Side-chain swaps in a minibinder against a STAS/SEC14 domain-containing protein

The target was a STAS/SEC14 domain-containing protein from Gammaproteobacteria.

Target sequence: MQRMNYHGHFTLWRENQLIVAKVYGAWSMDTAQDYATQLKDLALSMNGQPWARVVFLDQWQLGTPDFEKVMKDLMSWCVSHQLKYTAYVFQPSHLREHQLDKVINQASDTSQKKIFTHQQDALDWLNSVGFALPSLSNSKC

Starting binder sequence: PPRLKARIILERLDADGNVLREIPVTMSGPPSVAEVRAEYDEIVAFFPDYRPTLEIEPREPAQ

All structures and binding outcomes described here were computed by a structure prediction model, and none was measured.

1. Ile23→Trp, in the binder's second strand, was predicted to be deleterious. The isoleucine had rested against target Trp13 and Glu15, and with tryptophan the model found no reliable binding arrangement. The larger ring may not have fitted beside target Trp13. The starting design remained the incumbent, the best design so far.

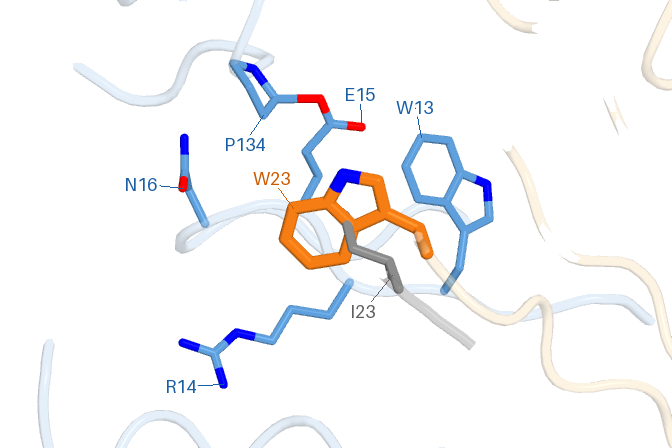
Binder Ile23→Trp near target Trp13 and Glu15, with the old side chain in gray, the new one in orange and target residues in blue. Here and below, any dashes link polar atoms that lie close in one sampled model; the description keeps to bonds found in a majority of the models.

2. Ser28→Leu, further along that strand, decreased predicted affinity. The serine had touched target His9 and Phe10, pairing backbone to backbone with the latter, whereas the variant could not be placed with confidence. Leucine has the same backbone groups, so its bulk or the missing hydroxyl was the likelier cause.

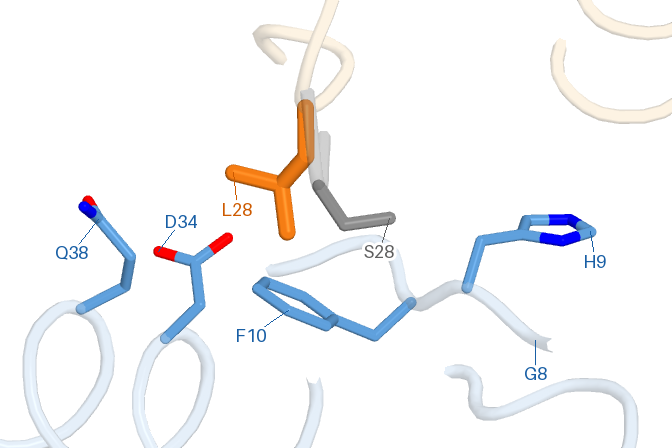
Binder Ser28→Leu, overlaid on the earlier pose, near target His9, Phe10 and Asp34.

3. Leu10→Tyr and Arg12→Met, both in the first strand, made the design less likely to bind, by the model. Binder Leu10 had leaned on target Trp13, while binder Arg12 had formed a salt bridge with target Glu15 and a hydrogen bond to the backbone of target Pro134. No dependable complex emerged. Methionine could replace neither polar interaction, but the tyrosine may also have contributed.

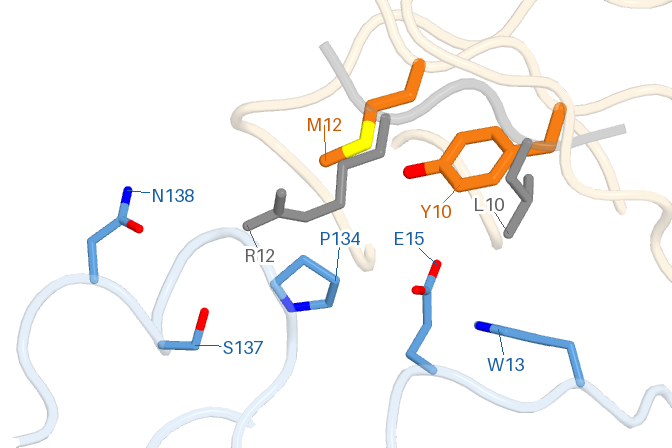
Binder Leu10→Tyr and Arg12→Met near target Trp13, Glu15 and Pro134.

4. Glu39→His in the binder's helix and Phe47→Tyr in the following loop were together predicted to be deleterious. The glutamate had hydrogen-bonded to target Tyr24, and the phenylalanine had nestled among target Trp13, Phe56, Gln119 and Leu133. The variant's placement was uncertain. Either removing a negative charge near target Lys22 or adding a hydroxyl to a largely nonpolar patch could have been responsible.

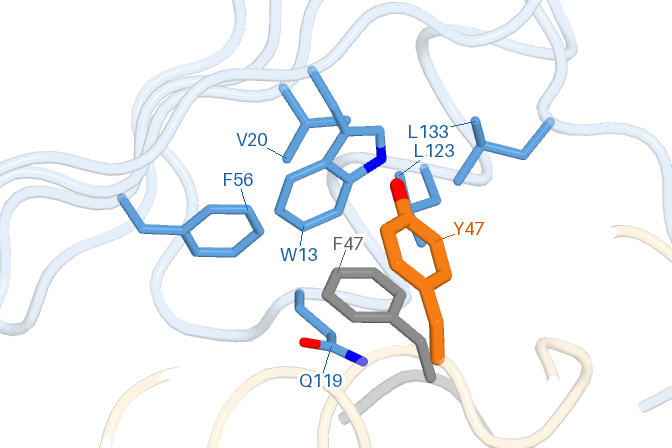
Binder Phe47→Tyr among target Trp13, Phe56, Gln119 and Leu133.

5. With Ile43→Trp in the helix and Phe47→Thr in the loop, predicted affinity decreased. Both original side chains had lain against target Trp13, and the model could not settle on a pose for their replacements. Enlarging one while shrinking the other plausibly spoiled the fit around that ring.

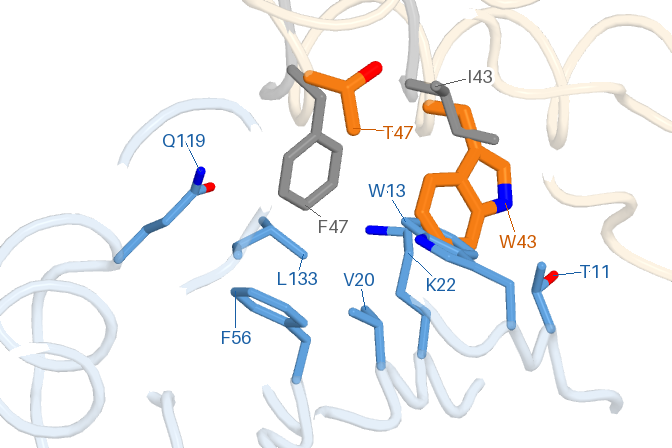
Binder Ile43→Trp and Phe47→Thr, overlaid on the earlier pose, near target Trp13, Val20 and Phe56.

6. Val25→Tyr in the second strand, paired with Phe46→Leu in the helix, was predicted to be deleterious. The valine had contacted target Thr11 and Trp13, and the phenylalanine target Phe56 and Gln119. No trustworthy pose remained to inspect. Tyrosine may have crowded the strand's contact face, though this round could not separate the swaps.

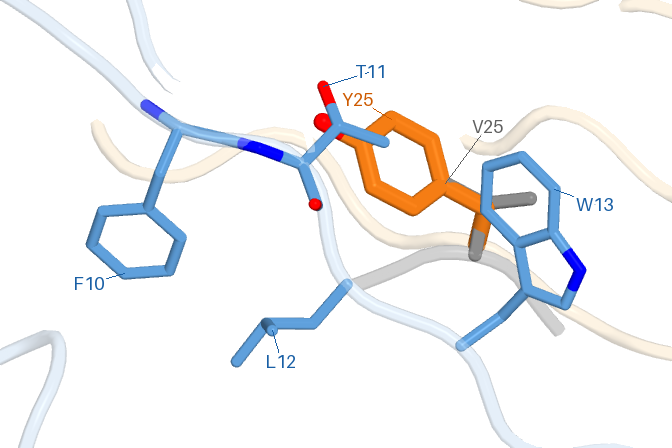
Binder Val25→Tyr, overlaid on the earlier pose, near target Thr11 and Trp13.

7. Thr26→Asn in the second strand, paired with Phe46→Leu in the helix, was predicted to be beneficial, and this variant became the incumbent. The asparagine kept the backbone pairing with target Leu12 but lost contact with target Gln38. The leucine retained the contacts with target Gln119 but no longer reached target Phe56. Elsewhere, binder Met27 met target Thr11, and binder Glu39 gained a salt bridge to target Lys22. Neither swap could be credited alone, but the tolerance of leucine here cast suspicion on the tyrosine in round 6.

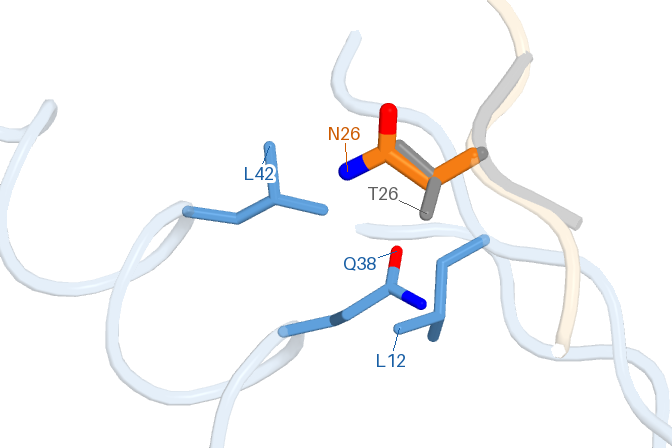
Binder Thr26→Asn near target Leu12, Gln38 and Leu42.

8. Leu46→Thr, in the helix, increased predicted affinity greatly and was carried forward. The backbone hydrogen bond to target Gln119 persisted, while packing against that residue disappeared, as did the salt bridge from binder Glu39 to target Lys22. These contacts did not explain the gain. A smaller, more polar side chain may simply have suited the position.

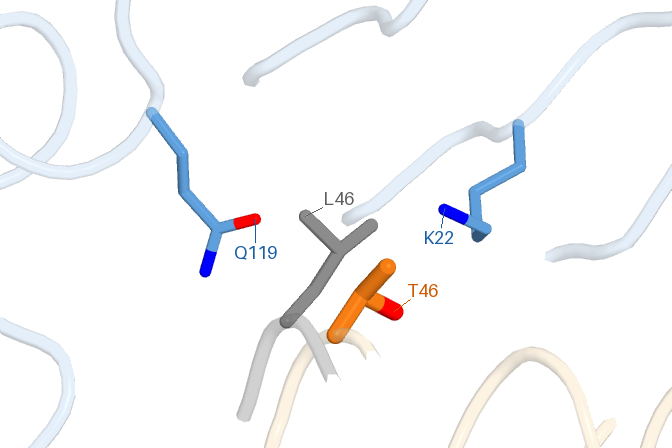
Binder Leu46→Thr near target Lys22 and Gln119.

9. Arg12→Leu, in the first strand, left the design far less likely to bind, by the model. The arginine had linked to target Glu15 and the backbone of target Pro134, and without it no convincing complex formed. Leucine offers neither charge nor side-chain hydrogen bonds, which suggested that these polar links mattered in this incumbent's pose.

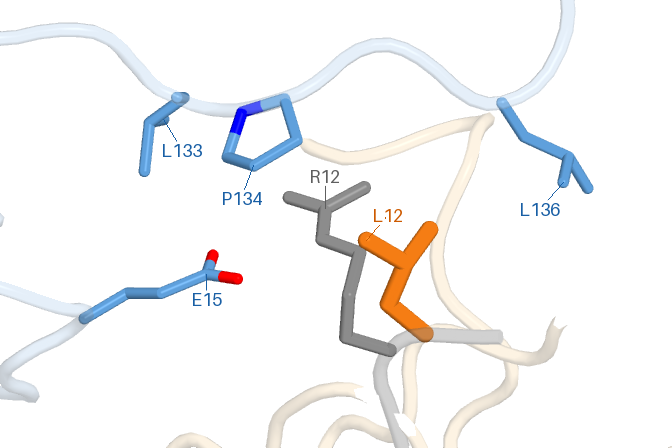
Binder Arg12→Leu, overlaid on the earlier pose, near target Glu15 and Pro134.

10. Asn26→Asp in the second strand, Glu39→Val in the helix and Asp49→Arg in the following loop were predicted to be strongly deleterious. The old residues had engaged target Leu12, target Thr11 and Tyr24, and target Ser135 and Leu136, respectively. The binder now docked differently: its Asp26 formed a salt bridge with target Lys114 and paired with the backbone of target Ile115, its Val39 touched target Thr117, and its Arg49 met target Glu97. Losing the glutamate's hydrogen bonds may have helped dislodge it, although no swap was isolated.

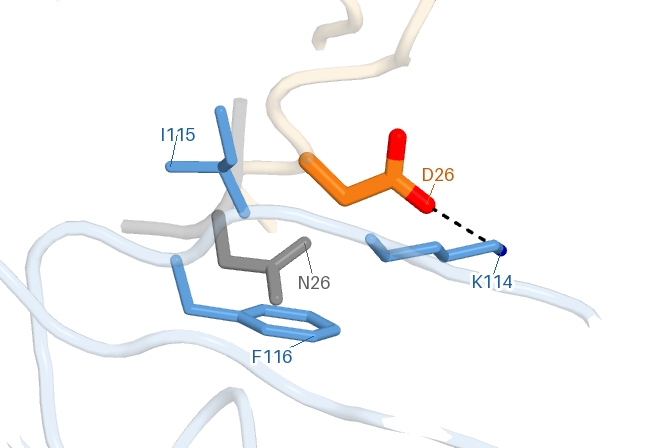
Binder Asn26→Asp near target Lys114, Ile115 and Phe116, with the old binder overlaid on the new pose.

11. After Arg12→Val in the first strand and Glu42→Lys in the helix, predicted affinity decreased sharply. The arginine had formed a salt bridge with target Glu15, and the glutamate another with target Lys22. The variant had no well-defined pose. Neither replacement could supply the lost bridge, and the new lysine may also have repelled target Lys22.

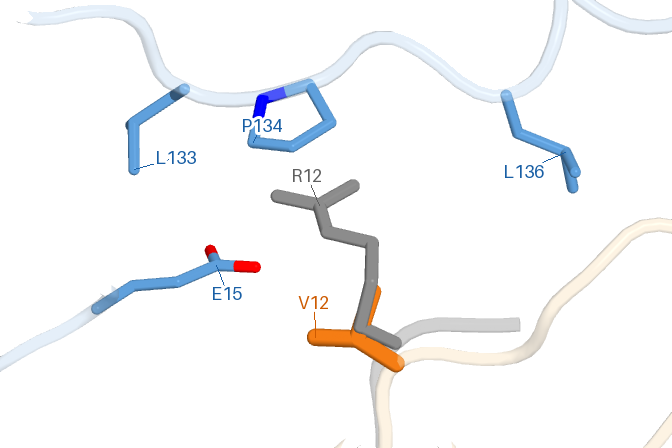
Binder Arg12→Val, overlaid on the earlier pose, near target Glu15 and Pro134.

12. Asn26→Thr in the second strand and Phe47→Trp in the loop made binding more likely, by the model, giving a new incumbent. The restored threonine regained contact with target Gln38. Tryptophan kept the phenylalanine's contacts with target Trp13, Val20, Phe56 and Gln119 and also reached target Leu123 and Leu133. Fuller coverage of this nonpolar patch may have helped, as may threonine's preference for strands. Meanwhile, binder Glu39 replaced binder Glu42 as the salt-bridge partner of target Lys22, and binder Gly29 lost a backbone hydrogen bond to target Asp34.

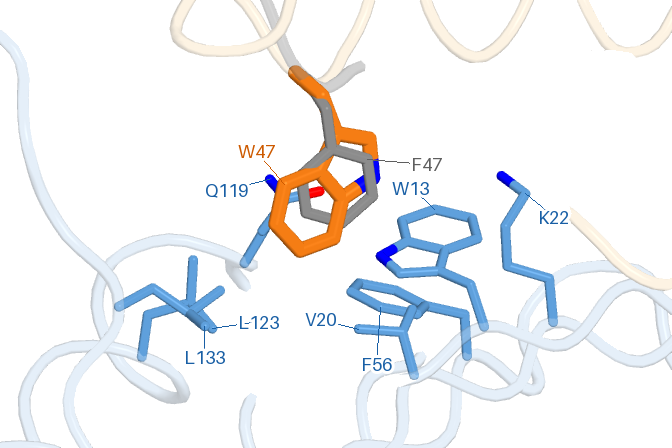
Binder Phe47→Trp among target Trp13, Val20, Phe56, Leu123 and Leu133.

13. Pro30→Trp in the second strand, with the loop swaps Trp47→Phe and Arg59→Leu, was predicted to be beneficial, and all three were kept. The proline had made no lasting contact, whereas the new tryptophan lay against target His9, Phe10 and Tyr24 and hydrogen-bonded to the backbone of that phenylalanine. The pose shifted, leaving binder Phe47 against target Trp13, Glu15 and Ser135. Binder Leu59 only grazed target Asp34, and the arginine it replaced had lacked a regular partner. Binder Arg21, Ser28 and Pro31 gained contacts with target Asn16, Asp34 and His9, respectively, while binder Leu10 left target Trp13 and binder Arg12 lost both polar links. The new aromatic contact was a plausible source of the gain, but it was not tested alone.

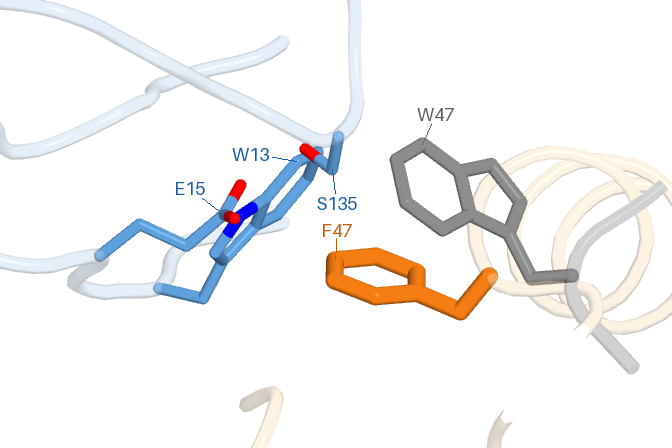
Binder Trp47→Phe near target Trp13, Glu15 and Ser135, with the old binder overlaid on the new pose.

14. Glu35→Val and Glu42→Ala, both in the helix, were predicted to be about neutral, so the incumbent stayed. Binder position 35 had no persistent target contact before or after. Alanine removed the salt bridge that binder Glu42 had re-formed with target Lys22. That bridge appeared dispensable, perhaps because binder Glu39 engaged the same lysine.

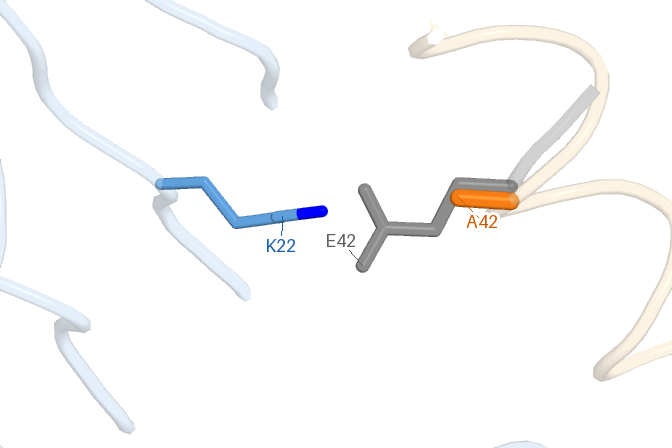
Binder Glu42→Ala near target Lys22.

15. Val25→Tyr in the second strand, Ile43→Leu in the helix and Phe47→Ala in the loop decreased predicted affinity greatly. All three original side chains had gathered around target Trp13, and the variant could not be docked reliably. Changing their sizes and shapes at once probably disrupted that hydrophobic cluster, with each swap's share unknown.

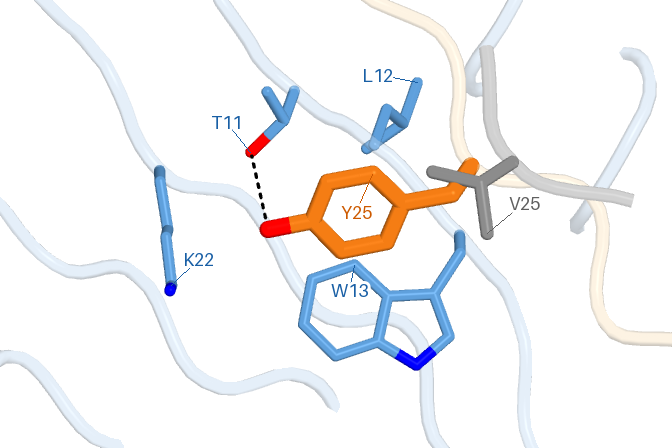
Binder Val25→Tyr near target Thr11, Leu12 and Trp13.

16. Glu35→Ala, in the helix, left predicted affinity essentially unchanged and was not adopted. Neither side chain engaged the target consistently. Together with round 14, this suggested that the position contributed little to the interface.

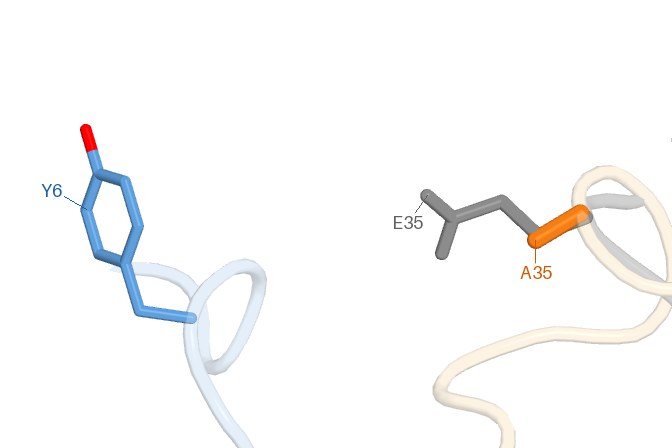
Binder Glu35→Ala shown with target Tyr6.

The best design overall was the incumbent from round 13, which was far more likely to bind than the start, by the model. Its net swaps were Pro30→Trp, Phe46→Thr and Arg59→Leu.

Final binder sequence: PPRLKARIILERLDADGNVLREIPVTMSGWPSVAEVRAEYDEIVATFPDYRPTLEIEPLEPAQ

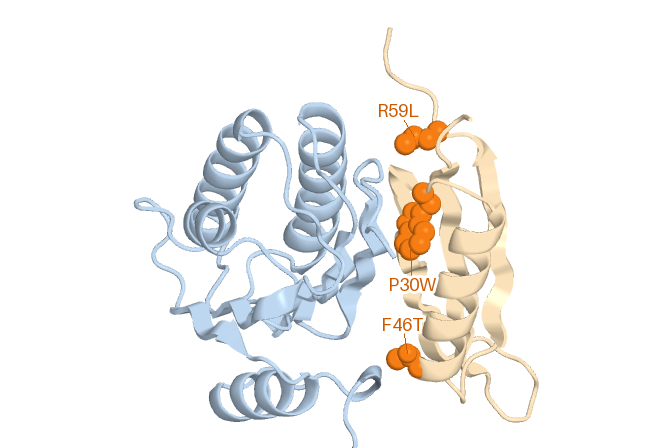
The whole final complex, with the target in pale blue, the binder in pale orange and side chains that differ from the start as orange spheres.

The predictions favored a binder whose second strand paired with the target's backbone, through binder Thr26 and Ser28 opposite target Leu12 and Phe10. They favored a hydrophobic cluster around target Trp13, made of aliphatic binder residues Ile23, Val25 and Ile43 and either phenylalanine or tryptophan at binder position 47. The confidently modelled final interface also placed a large aromatic residue, binder Trp30, against target His9, Phe10 and Tyr24, and an acidic one, binder Glu39, against target Thr11, Lys22 and Tyr24. The clearest single preference was for small, polar threonine over leucine at binder position 46, which ended up beside target Ser135 and Leu136.

The predictions disfavored bulkier side chains at binder positions 23 and 28, as well as nonpolar replacements for binder Arg12 while it bridged to target Glu15. Tyrosine at binder position 25, replacement of binder Glu39 or Ile43, lysine at binder position 42, and tyrosine or small residues at binder position 47 also looked best avoided, although each was seen only alongside other swaps. Valine or alanine at binder position 35 and alanine at binder position 42 were tolerated, with no predicted benefit.